# A nanobody against a Bacteroidota MutT-like NUDIX hydrolase

The surface covered by this nanobody consisted of one face of a helix near the target's C-terminus, together with the neighbouring loops. It offered a mixture of acidic, basic and small hydrophobic side chains. The target was a probable 8-oxo-dGTPase from Bacteroidota, a MutT-like member of the NUDIX hydrolase family.

Target sequence: MPKQEISITTDAVIFSTLSNTDYVLLIQRKNDPFKDEWALPGGFLETDETFETGAKRELKEETGLDVKALKQIGVFGAIGRDPRGRTISIAFVGTISSTPKVEAADDAKNAKWWPLNNLPNLAFDHSEIIAKALKAL

Starting nanobody: QVQLVESGGGLVQPGRSLRLSCAASGYTFSSMALAWYRQAPGKQRELVASIFSDGDTDYADSVKGRFTISRDNGKNTVYLQMNSLKPEDTAVYYCNVFLTSYWGQGTQVTVSS

Folding the sequences together gives this model.
């Protein structure tokens, strides 16, 4: 039987609008790869959770943000997107009407609302994931 | 670390075609969403077309049916085929890694008789 060494992660794109400026929630990575760079809240799926449950869990763990629902927007499996190995991300979008206080925790050293018109350079393929999330609104 | 270089602009008559190219270097091209923007004199820069790593595309209403974005991952290049050009297409056209600060220098397209 062939073995597949493929990991599943989730990523959450959380948008907010304040004073006609749109924001997205990002975390600053604590560890390699892409240490100190900005990324979407997310992480590896646990064996006993659904994709949406995993996305909400990682969002809460890394930022403290609790959301009621997320919408699945796509599957991101480009070869080479993750330098750690073969990783496929199941991405979600959510929107809120405010920029509540967020607190970095777990594997994140910082968490912040970034204006969409002035994003930092992003880890992995997360700029594409944000672009797909915008298209899905 | 990412460099983008546009080419293919020029002066053309209305109704004619041009093909713009954007060569990318310094990063994994096959996992990038690429976009073409344009900026006419005195106007805000506007999104013209985008292409995702899976080949999905999107177009501004003003160019649908006339412009086609495509990519060649073997050459790390994205293209904008512009058919049935109109004077209102006159602008500087920019290549961009979508939603990032990586921009090309721009190439001028002028549609005039």
């Amino acid at each position: 039987m062939p073995k597949q060494e493929i990991s599943i992660t989730t990523d959450a794109v959380i948008f907010s609008t304040l004073s006609n400026t749109d924001y997205v929630l990002l975390i600053q990575r604590k560890n390699d790869p892409f240490k100190d760079e900005w990324a979407l809240p997310g992480g590896f799926l646990e064996t006993d959770e659904t994709f949406e449950t995993g996305a909400k869990r990682e969002l809460k763990e890394e930022t403290g943000l609790d959301v009621k629902a997320l919408k699945q927007i796509g599957v991101f499996g480009a070869i080479g997107r993750d330098p750690r190995g073969r990783t496929i991300s199941i991405a979600f979008v959510g929107t809120i009407s405010s920029t509540p206080k967020v607190e970095a925790a777990d594997d994140a050293k910082n968490a912040k609302w970034w204006p969409l018109n002035n994003l930092p350079n992003l880890a992995f393929d997360h700029s594409e994931i944000i672009a797909k999330a915008l298209k899905a609104l | 670390q990412v460099q983008l270089v546009e080419s293919g602009g020029g002066l053309v008559q209305p109704g004619r075609s041009l093909r713009l190219s954007c060569a990318a270097s310094g990063y994994t091209f096959s996992s990038m969403a690429l976009a073409w923007y344009r900026q006419a004199p005195g106007k805000q820069r506007e999104l013209v077309a985008s292409i995702f790593s899976d080949g999905d595309t999107d177009y501004a209403d003003s160019v649908k049916g006339r412009f086609t974005i495509s990519r060649d991952n073997g050459k790390n290049t994205v293209y904008l085929q512009m058919n049935s050009l109109k004077p209102e297409d006159t602008a500087v056209y920019y290549c961009n890694v979508f939603l990032t600060s990586y921009w090309g220098q721009g190439t001028q397209v002028t549609v005039s008789s």

All structures and binding effects described here were computed, and none was measured. Residues are numbered sequentially along each chain, without an antibody numbering scheme.

In the starting model, CDR2 lay across the helix. Its F52 rested against target E128, A131 and K132, and its S53 hydrogen-bonded to target E128 through both backbone and side chain. Binder D54 formed a salt bridge with target K132, while binder D56 paired with both K132 and K135. In CDR1, A33 touched target E128. From CDR3, F98 met target A131, and L99 met target I130 and A131. Each new design was made from the working design, meaning the best one up to that point.

## D54H

The predicted interface with D54H was far worse than that of the starting nanobody. The CDR2 aspartate had paired with target K132, and with histidine there the binder could not be placed with confidence. Histidine is bulkier and mostly neutral, so the loss of the charge pair was a likely contributor.

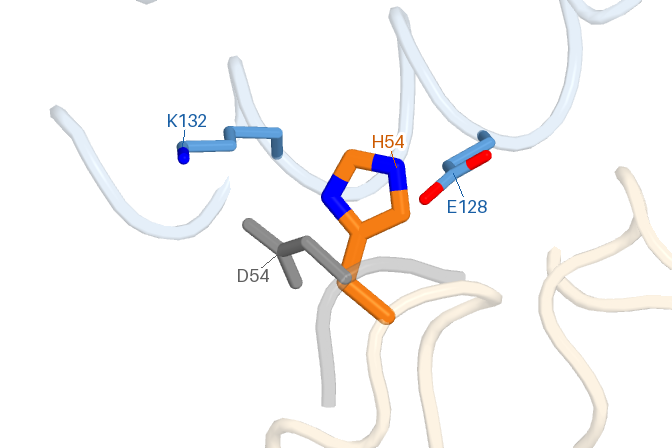
D54H beside target E128 and K132, with the old side chain in gray, the new one in orange and target residues in blue. Here and below, any dashes link polar atoms that lie close in one sampled model; only those that persist from model to model count as bonds in the text.

## S101I

Versus the starting nanobody, S101I was predicted to bind worse. This CDR3 serine had only grazed target N121, yet the isoleucine variant gave no reliable pose. A larger side chain with no hydroxyl may have been a poor neighbour for the asparagine's polar amide.

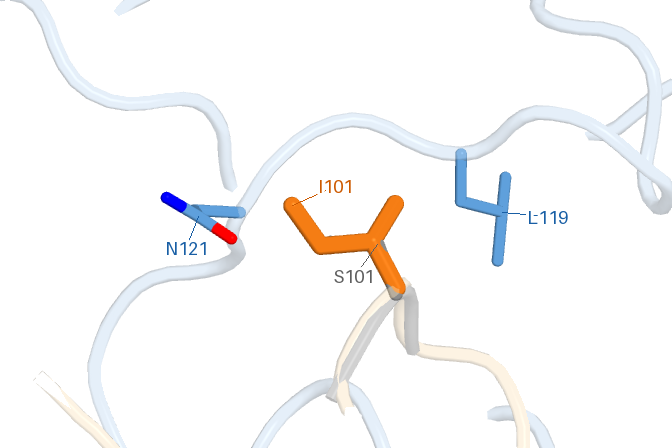
S101I with target L119 and N121.

## M32K

With M32K in CDR1, the modelled binder held the target far less firmly. The methionine had made only marginal contact with target E128, and the lysine variant had no well-defined binding mode. A positive charge might seem suited to a glutamate neighbour, and the contacts did not explain so large a loss. The starting sequence remained the working design.

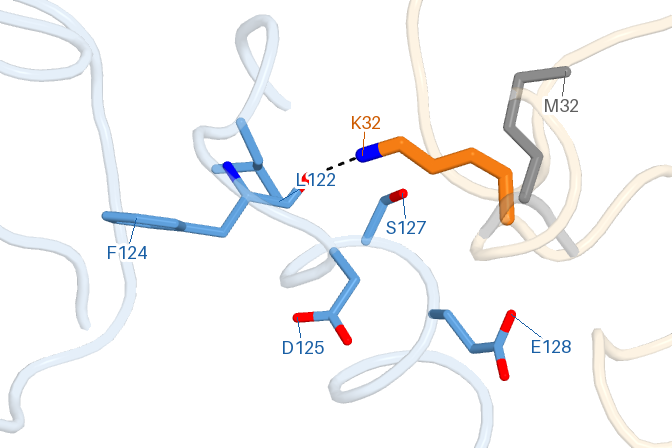
M32K near target F124, D125, S127 and E128.

## S31A/S101T

The computed interface for S31A/S101T was better than the starting one, and this became the working design. In CDR1, S31 had brushed target A78, D125 and E128, whereas the alanine packed against target R81. Binder T28 also gained a contact with target G80. In CDR3, threonine turned a glancing contact with target N121 into packing and hydrogen bonds from both backbone and side chain.

Threonine is branched like isoleucine but smaller, and it keeps serine's hydroxyl, which plausibly suited the asparagine. Since the substitutions came together, neither could be credited alone.

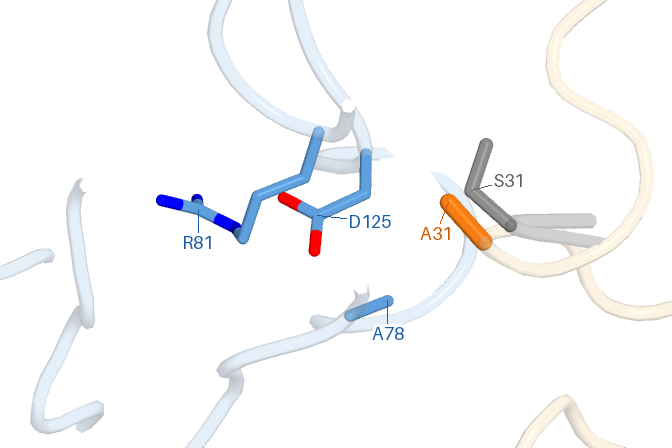
S31A with target A78, R81 and D125.

## L34M

Compared with the working design, L34M was expected to bind better, and it was carried forward with S31A/S101T. Neither leucine nor methionine at this CDR1 position made a steady target contact, so the interface offered no direct explanation. The position usually faces a nanobody's core, and the substitution may have adjusted how the loop was seated.

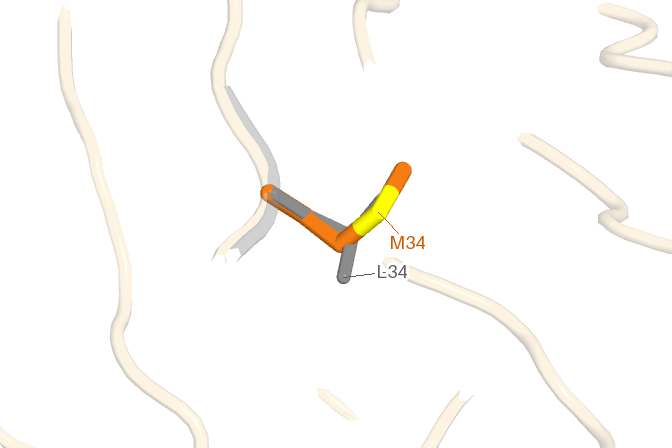
L34M, with no target residue close enough to be drawn.

## S53K

With S53K, the binder's predicted hold on the target was much weaker. The CDR2 serine had made two kinds of hydrogen bond to target E128, and no dependable pose emerged with lysine. Although lysine can pair with glutamate, its long side chain probably could not reproduce the close geometry of a small hydroxyl.

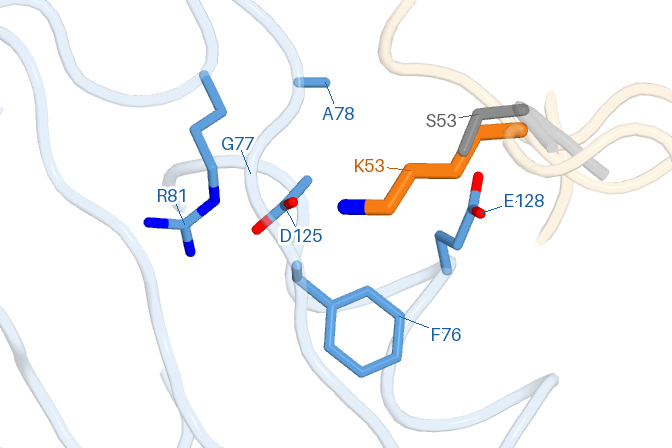
S53K laid onto the earlier design's pose, near target F76, A78, R81, D125 and E128.

## D54S

The modelled interface for D54S was worse than that of the working design. Serine only skimmed target E128 and K132, giving up the aspartate's salt bridge, and binder D56 also lost its bridge to target K135. Both a small and a bulky replacement had now fared badly, which suggested that the negative charge itself mattered.

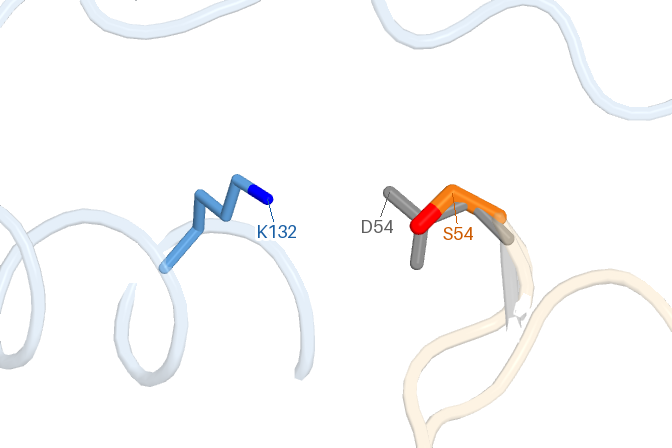
D54S beside target K132.

## S53I

Against the working design, S53I was predicted to bind far worse. Isoleucine removed the hydroxyl that had bonded to target E128, and the complex could not be modelled with confidence. Taken with the lysine result, this pointed to a site needing a small hydrogen-bonding residue, though size and chemistry were not separated.

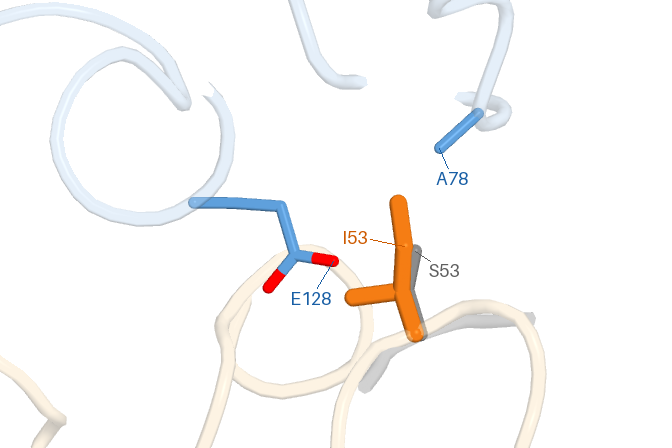
S53I with target A78 and E128.

## F52Y/Y102S

With F52Y/Y102S, the binder was computed to hold the target much less firmly. In the working design, F52 lay against target E128, A131, K132 and K135, while Y102 in CDR3 packed against target N121 and hydrogen-bonded to it. The variant had no trustworthy pose. A new hydroxyl against the helix could have been costly, as could losing the CDR3 ring, but the pair did not distinguish them.

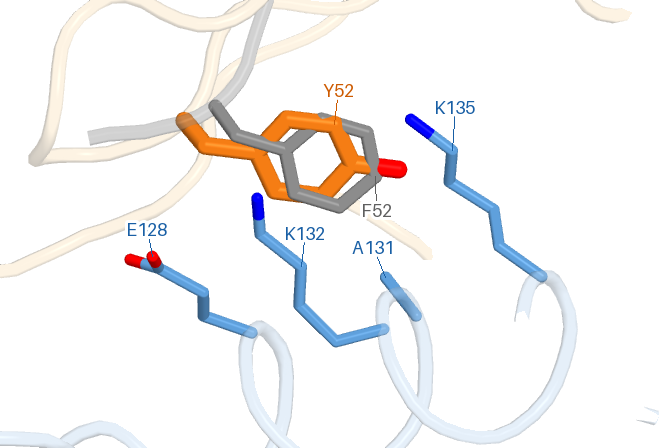
F52Y against target E128, A131, K132 and K135.

## D56E/Y102N

The predicted interface for D56E/Y102N fell below that of the working design. Glutamate in CDR2 kept both salt bridges to target K132 and K135, but asparagine scarcely reached target N121, which the tyrosine had engaged. Binder T101 also lost its backbone hydrogen bond to that residue. Packing disappeared between binder M32 and target D125, and between binder D58 and target K135.

New contacts from binder Y27 to target F34 and P83 evidently did not compensate. The looser grip on N121 was a plausible cause, although the longer acid might also have shifted the binder.

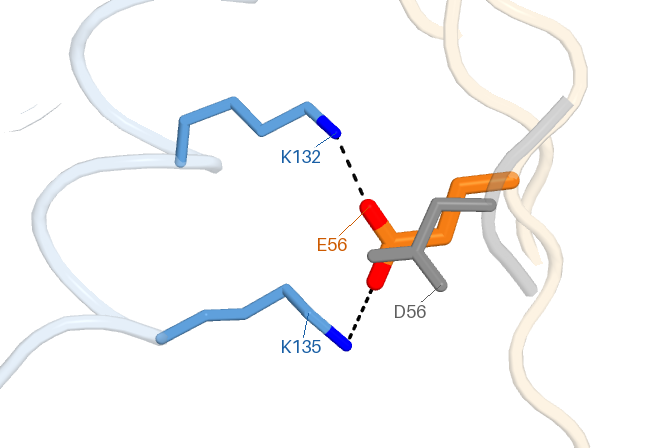
D56E with target K132 and K135.

## F98L

Versus the working design, F98L was predicted to bind better, and it joined the substitutions carried forward. Both side chains at this CDR3 position packed against target A131, so the gain involved no new partner for this residue. Leucine may have fitted more comfortably over the alanine's methyl group while keeping the contact hydrophobic.

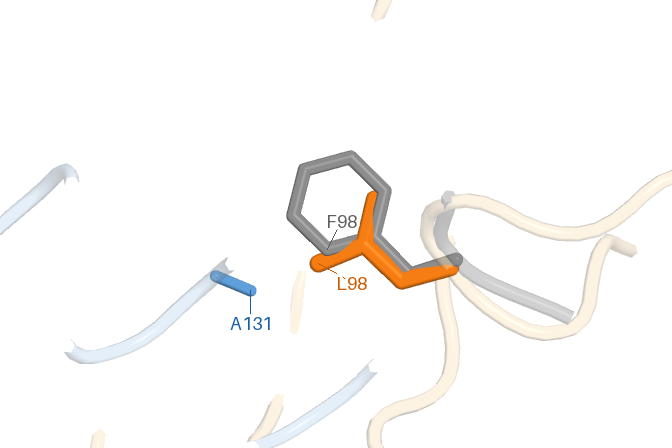
F98L beside target A131.

## L98K/T101I

With L98K/T101I, the modelled binder held on far less firmly. Lysine made only passing contact with target S127 and A131, where leucine had packed against the alanine. Isoleucine lost the threonine's hydrogen bonds and packing with target N121, although binder Y102 gained a hydrogen bond there. The pair put a charge at a hydrophobic contact and a hydrocarbon at a polar one, and either or both could have caused the loss.

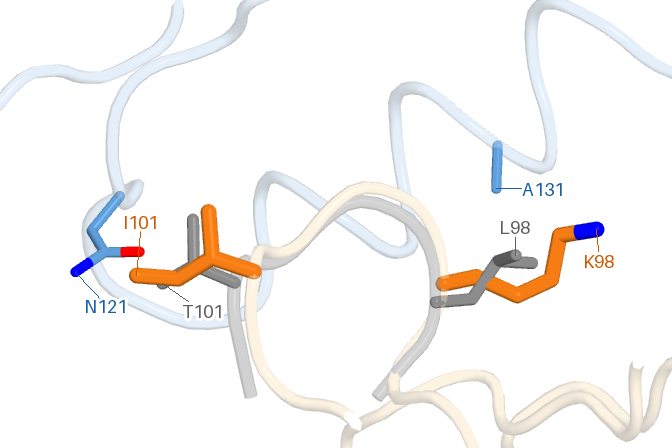
L98K/T101I with target N121 and A131.

## F52R

The computed interface for F52R was far poorer than that of the working design. The phenyl ring had covered target E128, A131, K132 and K135, and arginine left the binder without a convincing placement. Despite the nearby glutamate, exchanging a hydrophobic ring for a positive charge beside two lysines was probably unfavourable.

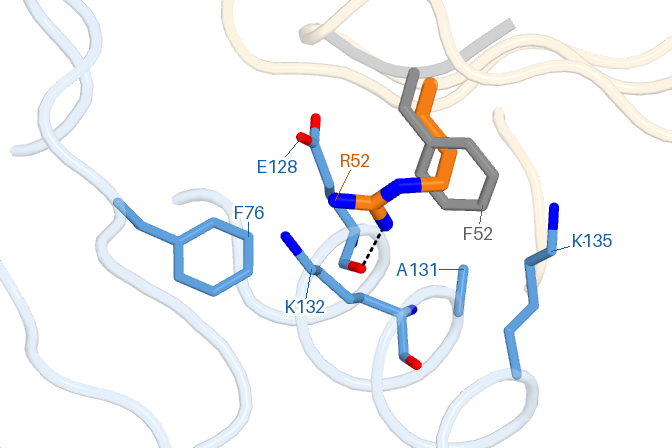
F52R among target F76, E128, A131, K132 and K135.

## S30Y/T57E

Relative to the working design, S30Y/T57E was expected to bind worse. In CDR1, S30 had lightly touched target A78 and I79, whereas tyrosine packed against I79 and hydrogen-bonded to its backbone. In CDR2, T57 had grazed target K135, but glutamate found no steady partner. The contacts did not account for the decline, and the tyrosine's separate effect remained unknown.

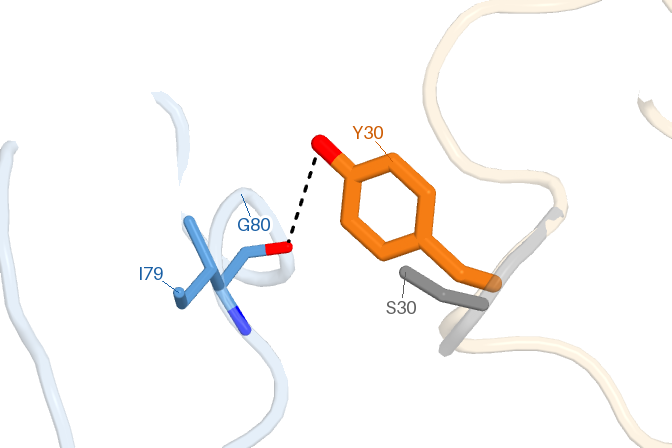
S30Y with target I79 and G80.

## M32S

With M32S, the binder was predicted to hold the target about as firmly as before, and the working design stayed unchanged. Methionine's packing against target D125 gave way to a faint contact with target E128, and binder A33 lost its backbone hydrogen bond to that glutamate. These contacts appeared dispensable, so the earlier M32K result probably reflected the lysine more than the missing methionine, albeit in a different background.

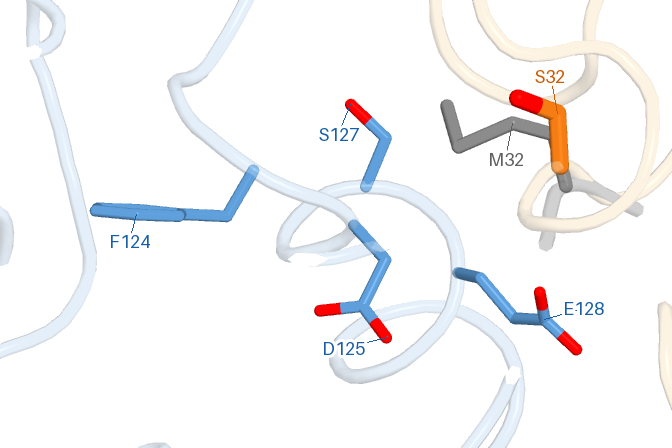
M32S near target F124, D125, S127 and E128.

## S31A/L34M/F98L/S101T

The best design overall carried S31A/L34M/F98L/S101T. It was predicted to bind far better than the starting nanobody, and its interface was modelled with confidence.

Final nanobody: QVQLVESGGGLVQPGRSLRLSCAASGYTFSAMAMAWYRQAPGKQRELVASIFSDGDTDYADSVKGRFTISRDNGKNTVYLQMNSLKPEDTAVYYCNVLLTTYWGQGTQVTVSS

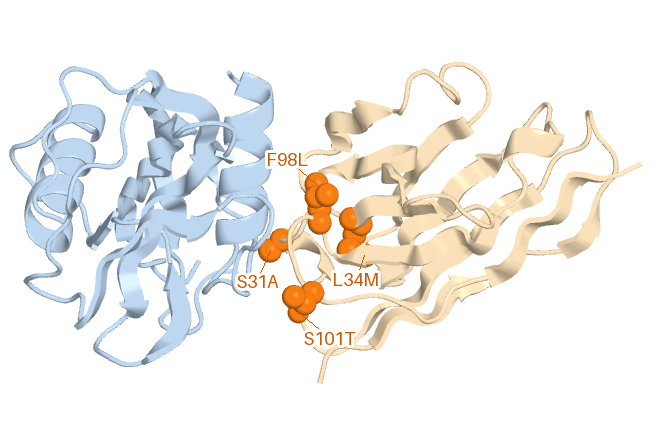
The whole final complex, with the target in pale blue, the binder in pale orange and side chains that differ from the start as orange spheres.

## What the predictions favored on this target

Along the helix, the predictions favored keeping the original CDR2. That meant phenylalanine at binder position 52, a small hydroxyl at 53 for target E128, and an acid at 54 for target K132. Binder D56 and D58 completed the charge pairing in the final model, with D56 reaching both target lysines and D58 reaching K135.

In CDR3, they favored leucines at 98 and 99, which together covered target L119, I130 and A131, and the T101 and Y102 pair against target N121. In CDR1, methionine at 34 helped without a steady contact, alanine at 31 was favored as part of a pair, and position 32 accepted methionine or serine.

The substitutions to avoid, by these predictions, were bulky residues at binder position 53, loss of the acid at 54, isoleucine at 101, and positive charges at 32, 52, 53 and probably 98. A nearby target carboxylate was not enough to make lysine or arginine favorable.